# Mutating a minibinder against glycine cleavage system H protein

The target was the glycine cleavage system H protein from Brucella suis biovar 1.

Target sequence: MISMANILFTEDHEWINVENGVATVGITIHAQEQLGDLVFVELPEVGRTVAKGDGVVVVESVKAASDVYAPVDGEVVEVNDAVASDPSLINQAAEGEGWLFKLKLADEGQLTGLLDKAGYEKLIG

Starting binder sequence: SAAAAKRRAQALVRAILREYRAHKDEPGFVLDYTLEKGGRDYPFYLEGPTDDQVLAMTRAVLALI

Computed backbone of the complex, before any changes:
């Protein structure tokens, strides 16, 4: 279950929700609408250390292959195997059950540079 | 094994998608692939494919695993 009160966004159309030092990351409803029907998802290995801006997930539709970037530094602690088995879950529930990976955060101060919901809605028009 | 078949099907799907994106606007473009699974060959063929046909083809490949 993802609490909307803690959700933040990137300019690259990722969402991030932080609870107890662990960030859940996915792509926005806007992003999955732009990509269209997804067929393939490549998830990271658990235990991988990532830096903000690293390509972490690849998603592929007929129209495009796109990277999903780490919104902050951290260590991958969980991936969503349901999405790997059925990428259309992202199209159905991008901001819920279609989450992609979880990071253990190195520095929660990095969250201050991210957009809240209102800022993200302004970005996408 | 089941894991090996899954990796081959996923690799094929990615190849199909990349080939289609690279060549979809070329006249006479064809997708022509075979997936081997369990000693059997499963053919996948589309001539002048549309986005919807490629989506269906890639889902059909994945449905074999």
């Amino acid at each position: 279950m993802i609490s909307m009160a803690n959700i933040l966004f990137t300019e690259d159309h990722e969402w991030i929700n932080v609870e107890n030092g662990v960030a859940t990351v996915g792509i926005t409803i806007h992003a999955q609408e732009q990509l269209g029907d997804l067929v393939f998802v490549e998830l990271p290995e658990v235990g991988r250390t990532v830096a903000k801006g690293d390509g972490v997930v690849v998603v592929e539709s007929v129209k495009a292959a796109s990277d999903v970037y780490a919104p902050v530094d951290g260590e991958v602690v969980e991936v969503n195997d349901a999405v790997a088995s059925d990428p259309s879950l992202i199209n159905q529930a991008a901001e819920g059950e279609g989450w992609l990976f979880k990071l253990k955060l190195a520095d929660e101060g990095q969250l201050t540079g991210l957009l809240d919901k209102a800022g993200y809605e302004k970005l996408i028009g | 094994s089941a894991a090996a078949a899954k990796r081959r099907a996923q690799a094929l799907v990615r190849a199909i998608l990349r080939e289609y994106r690279a060549h979809k606007d070329e006249p006479g473009f064809v997708l022509d692939y075979t997936l081997e699974k369990g000693g059997r060959d499963y053919p996948f063929y589309l001539e002048g494919p549309t986005d919807d046909q490629v989506l269906a083809m890639t889902r059909a490949v994945l449905a074999l695993i």

All structures and changes in binding described here were predicted by computation, and none was observed experimentally.

## Step 1: T50S

T50S removed a methyl group from a binder loop residue that had no stable contact with the target. Predicted binding was essentially unchanged. Serine made no lasting contact either, which probably explains the indifference. The starting design remained the parent sequence, the best design so far and the basis for the next step.

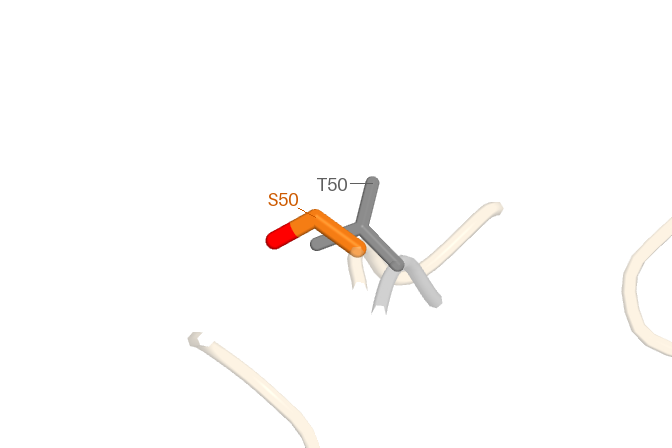
T50S, with the old side chain gray and the new one orange; target residues, blue in close-ups, are too distant to appear. Dashes in these pictures mark polar contacts in a single prediction; only those that persist from model to model count as bonds in the text.

## Step 2: P43V, Y45R and A56E

P43V and Y45R in the binder's second strand were combined with A56E in its second helix. None of the original residues consistently touched the target. The predicted effect was negative, and the set was discarded. The replacements also lacked steady target contacts, so the interface did not explain the loss, and no single mutation could be blamed.

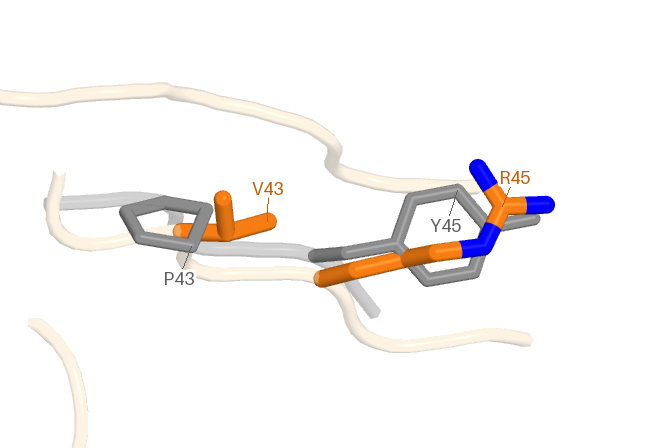
P43V and Y45R, with no target residue near enough to draw.

## Step 3: R21Y

R21Y replaced an arginine in the binder's first helix that formed a salt bridge with target E60, hydrogen-bonded to the backbone of target S61 and lay against target K63 and A64. The mutation was predicted to impair binding and was dropped. The variant could not be placed reliably on the target. Tyrosine probably could not reproduce interactions that drew on arginine's charge and flexible reach.

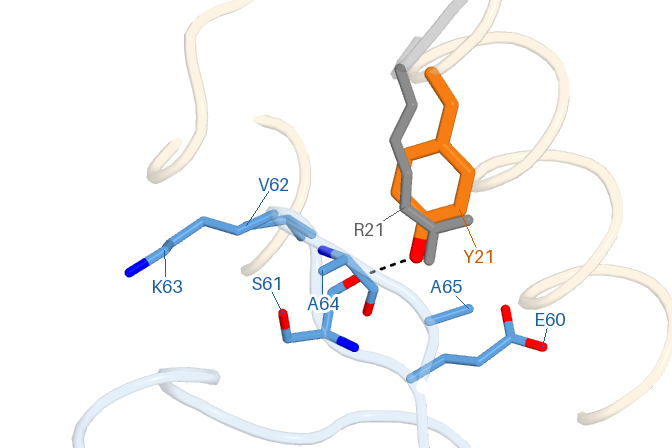
R21Y beside target residues E60 through A65.

## Step 4: R14Y

R14Y changed another first-helix arginine, which rested against target F40 and E60 and formed salt bridges with target E42 and E60. Predicted binding was greatly reduced, so the parent sequence was retained. No dependable bound arrangement emerged. A bulky, rigid ring may have fitted poorly beside the two glutamates, where a flexible polar chain could adapt.

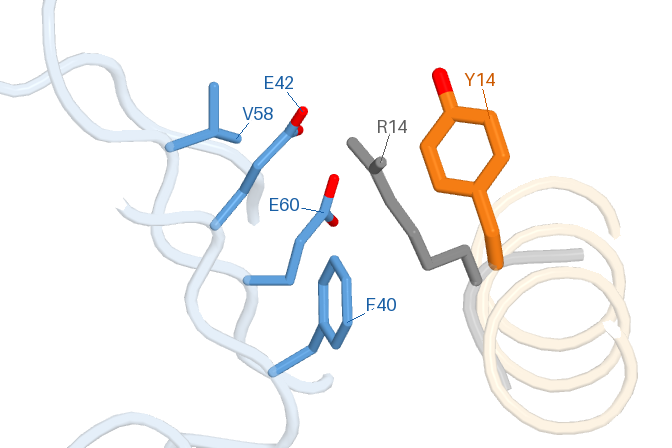
R14Y with target F40, E42, V58 and E60.

## Step 5: V54I

V54I enlarged a second-helix valine that touched target V62. This had a negative predicted effect, and valine was kept. The variant's position on the target was uncertain, but one possible reason for the loss is that the space beside target V62 had little room for an extra carbon.

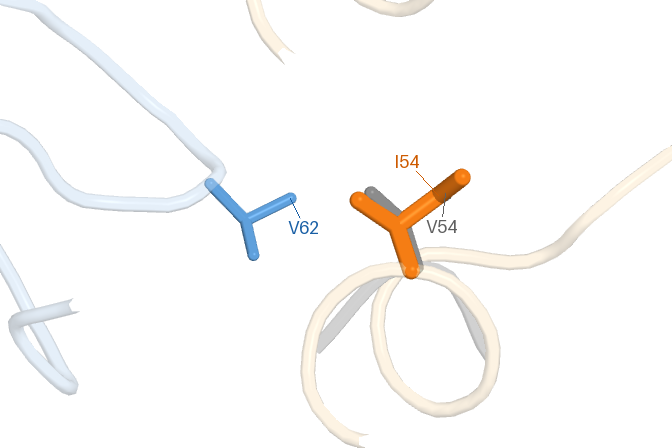
V54I next to target V62.

## Step 6: Q10M, Y20L and D51V

Q10M and Y20L in the first helix and D51V in the second made the binder's interface more hydrophobic. Binder Q10 had contacted target F40, while Y20 and D51 both met target V62. Together the mutations were predicted to impair binding, and none was retained. The model gave no trustworthy placement for the variant. Altered shape around target V62 or the loss of polar groups may have mattered, but the individual effects could not be separated.

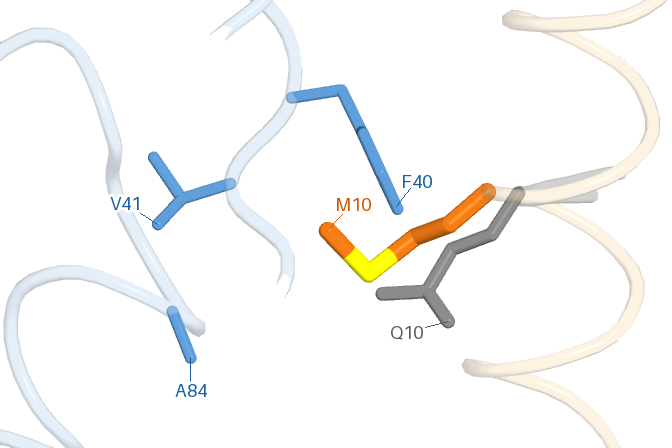
Q10M, with the variant overlaid on the earlier design's pose, near target F40, V41 and A84.

## Step 7: V13I

V13I lengthened a first-helix side chain that only grazed target V39. Predicted binding was improved, and the variant became the parent sequence. I13 now packed against target V39, and further contacts appeared between binder L17 and target E60, binder T58 and target V39, and binder L62 and target P87. The added carbon likely filled a hydrophobic gap and helped both helices settle onto the target.

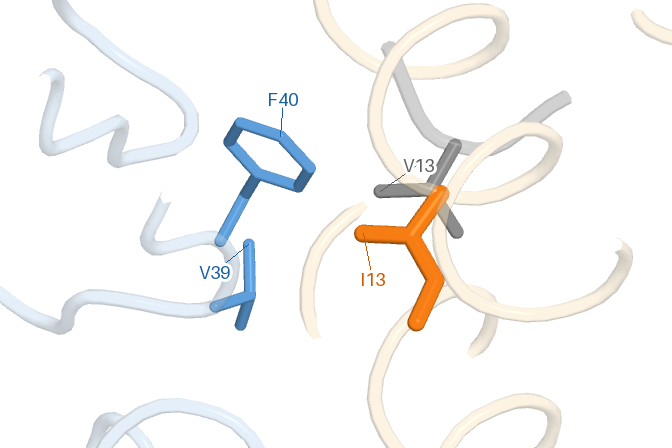
V13I with target V39 and F40.

## Step 8: L12M

L12M put a more flexible hydrophobic side chain at a first-helix position with no persistent target contact. The predicted effect was positive, and the mutation was carried forward. M12 did not engage the target either, although binder L17 gained a contact with target S61. A small adjustment of the helix is possible, but the contacts offered no direct explanation.

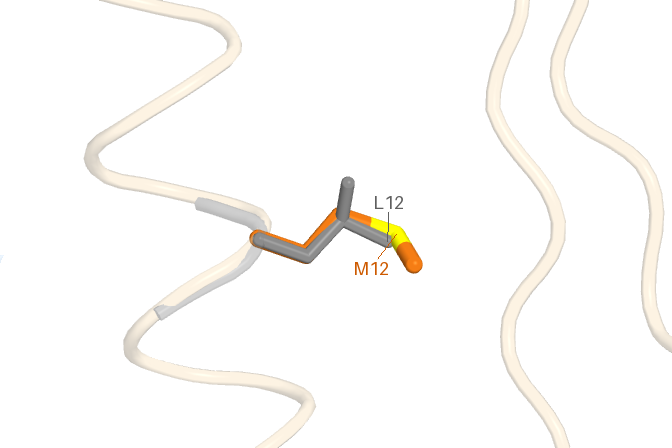
L12M, with no target residue within drawing range.

## Step 9: Q10L, I13V and Y42F

Q10L and the reversion I13V in the first helix accompanied Y42F in the second strand. In the parent sequence, Q10 now hydrogen-bonded to the backbone of target A84, I13 lay against target V39, and Y42 had no regular target partner. Predicted binding was sharply reduced, and all three were rejected.

Binder L10 and F42 made no stable target contacts, and V13 scarcely reached target V39. Binder K6 also lost a hydrogen bond to target S85, and binder L17 lost contact with target E60 and S61. The reversion probably contributed, given step 7, as may leucine's lack of a hydrogen-bonding side chain.

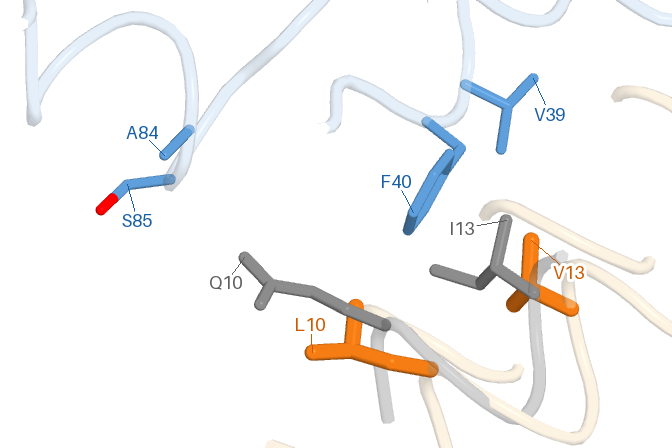
Q10L and I13V with target V39, F40, A84 and S85.

## Step 10: V54I

V54I was applied to the parent sequence now carrying V13I and L12M, in which V54 still touched target V62. The predicted effect was strongly negative, and valine stayed.

I54 kept the contact with target V62. Binder Q10 gained packing against target F40, and binder R21 gained hydrogen bonds to the backbone of target V62 and A64. However, the hydrogen bonds from binder K6 and Q10 to target S85 and A84 disappeared, as did the packing of binder I13 against target V39. The larger residue may have levered the binder out of position, consistent with the tight fit inferred in step 5.

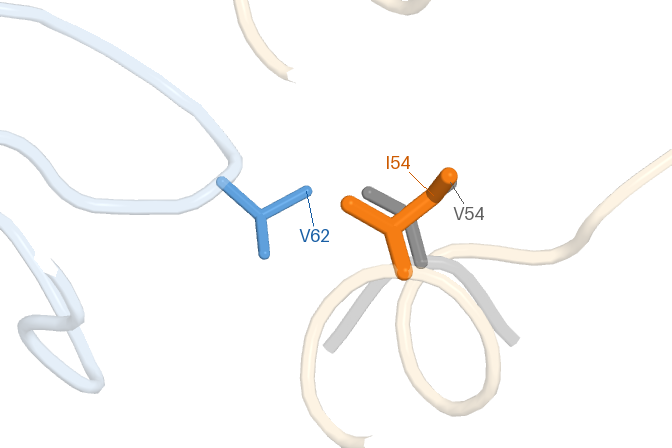
V54I in the updated parent sequence, beside target V62.

## Step 11: T58A

T58A trimmed a second-helix threonine that sat against target V39. The mutation was predicted to improve binding and joined the parent sequence. Alanine preserved the contact, suggesting that a small nonpolar side chain suited the target's valine better than a branched one bearing a hydroxyl group.

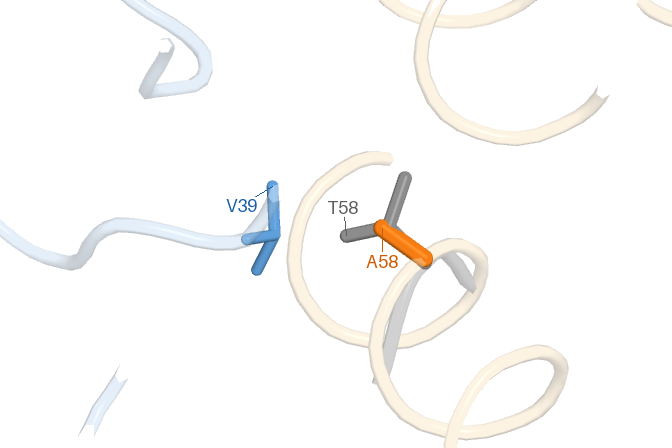
T58A next to target V39.

## Step 12: Q53E

Q53E placed a negative charge at a second-helix site that had no sustained contact with the target. The predicted effect was about neutral, and the mutation was not adopted. Glutamate likewise found no target partner, so its charge probably mattered little.

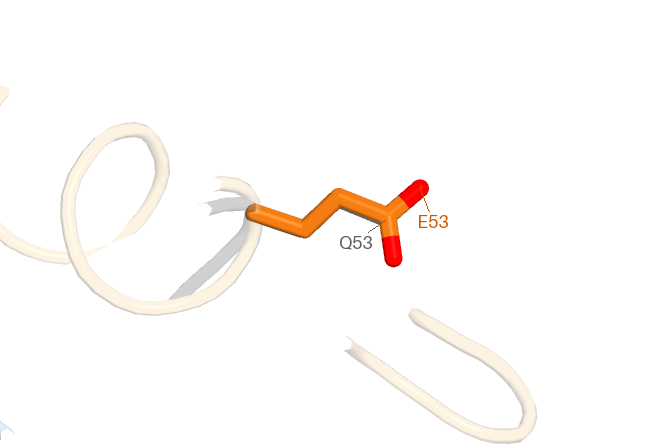
Q53E, with no target residue close enough to show.

## Step 13: R14Q

R14Q removed the charge from the first-helix arginine, which at this stage touched target F40 and formed a salt bridge with target E42. Predicted binding was roughly unchanged, and the parent sequence kept arginine. Q14 packed against target F40 and E60 and hydrogen-bonded to the latter, apparently offsetting the lost salt bridge. The large penalty for tyrosine in step 4 was therefore more plausibly about shape than about charge alone.

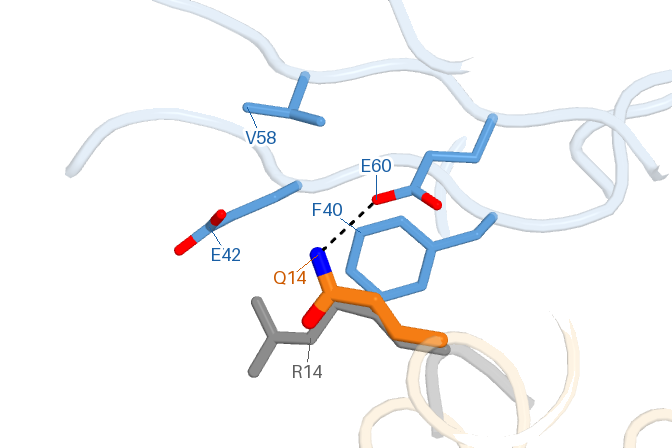
R14Q among target F40, E42, V58 and E60.

## Step 14: L17Y

L17Y introduced an aromatic ring in place of a first-helix leucine nestled among target V39, E60, S61 and V62. It was predicted to impair binding severely and was discarded. No reliable model of the complex resulted. Leucine likely occupied a snug site that could not accommodate tyrosine's length and polar tip.

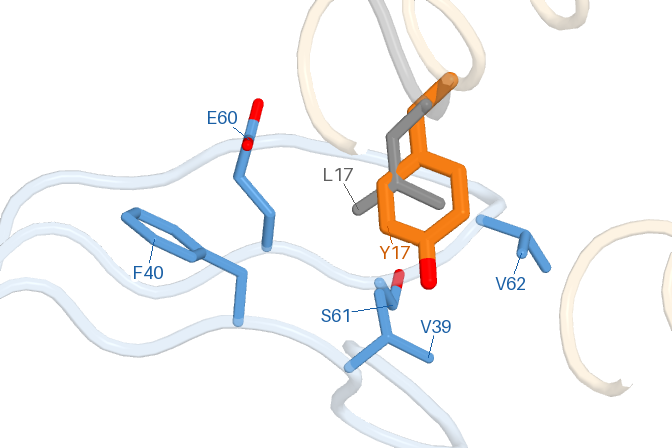
L17Y with target V39, F40, E60, S61 and V62.

## Step 15: A15D, A56E and V61I

A15D in the first helix was combined with A56E and V61I in the second, all at positions without steady target contact. Predicted binding was improved, and all three entered the parent sequence. The new residues made no lasting target contacts that could explain the gain. Surface charge or the binder's internal packing may have played a part, but no mutation was isolated, and A56E had also belonged to the unfavorable set in step 2.

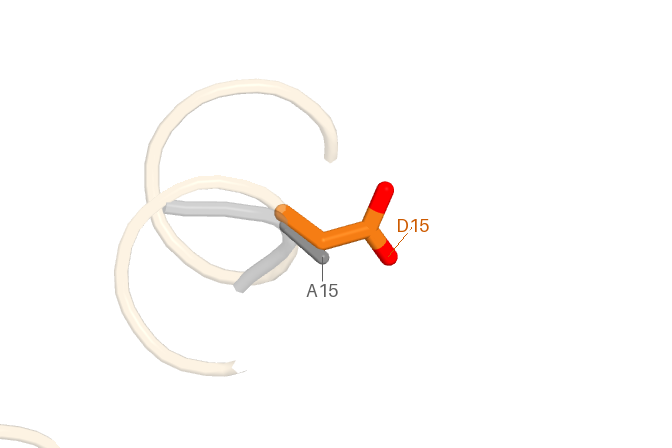
A15D, with the target too far away to draw.

## Step 16: K6R

K6R exchanged one positive side chain for another early in the first helix, where lysine hydrogen-bonded to target S85. There was little predicted effect, and lysine was kept. Arginine only brushed target S85, which suggests that this hydrogen bond contributed little by itself.

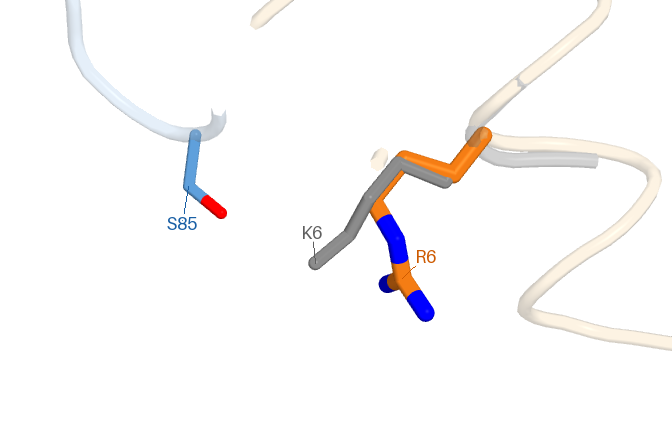
K6R beside target S85.

## Step 17: D32N

D32N neutralized an aspartate in the binder's first strand that lacked any stable target contact. Predicted binding remained about the same, and the parent sequence was left as it was. Asparagine also stayed out of the interface, the likely reason the charge made little difference.

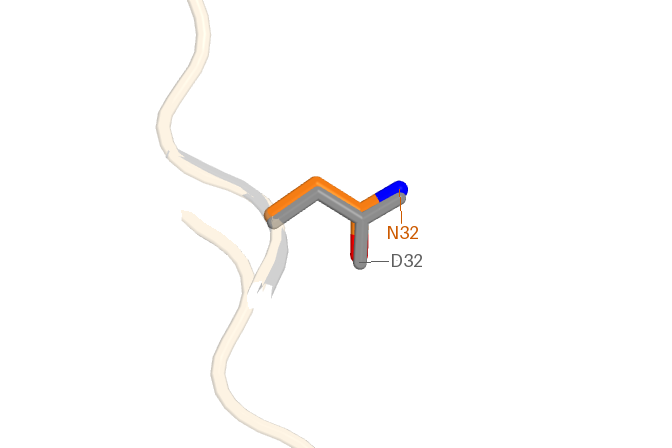
D32N, with no target residue near enough to appear.

## The resulting design: L12M, V13I, A15D, A56E, T58A and V61I

The best design was the parent sequence established in step 15. Its predicted binding was greatly improved over the start, and its interface was modelled with confidence.

Final binder sequence: SAAAAKRRAQAMIRDILREYRAHKDEPGFVLDYTLEKGGRDYPFYLEGPTDDQVLEMARAILALI

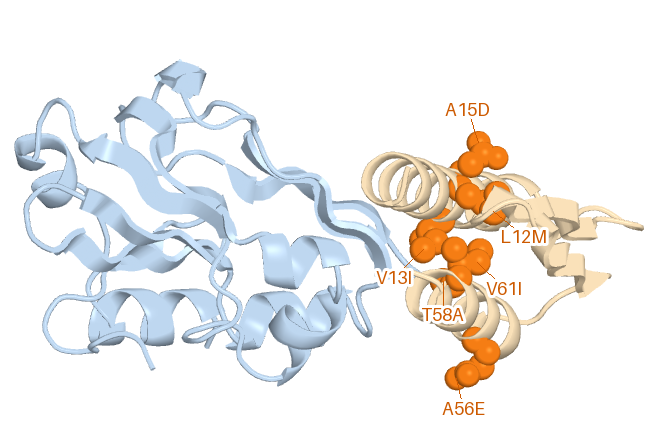
The whole final complex, with the target pale blue, the binder pale orange and side chains that differ from the start as orange spheres.

## What the predictions favored

The predictions favored closely fitted packing around two target valines. Target V39 was covered by binder I13, L17, A58 and L62, with isoleucine preferred to valine at position 13 and alanine to threonine at 58. Target V62 was surrounded by binder L17, Y20, R21, D51, V54 and L55, so L17 linked the two patches.

Positive binder side chains met the target's acidic residues: R18 and R21 paired with target E60, R14 with target E42, and R59 with target D37. Binder position 14, which also touched target F40, appeared to need a flexible polar side chain, with glutamine serving about as well as arginine. Binder Q10 and K6 hydrogen-bonded to target A84 and S85, respectively, although the K6 bond seemed dispensable.

The predictions argued against tyrosine at binder positions 14, 17 and 21, isoleucine at 54, and the combined hydrophobic replacement of Q10, Y20 and D51. Overall, they favored aliphatic side chains sized to the space around the target's valines, bordered by long polar or positive ones that could reach its acidic groups.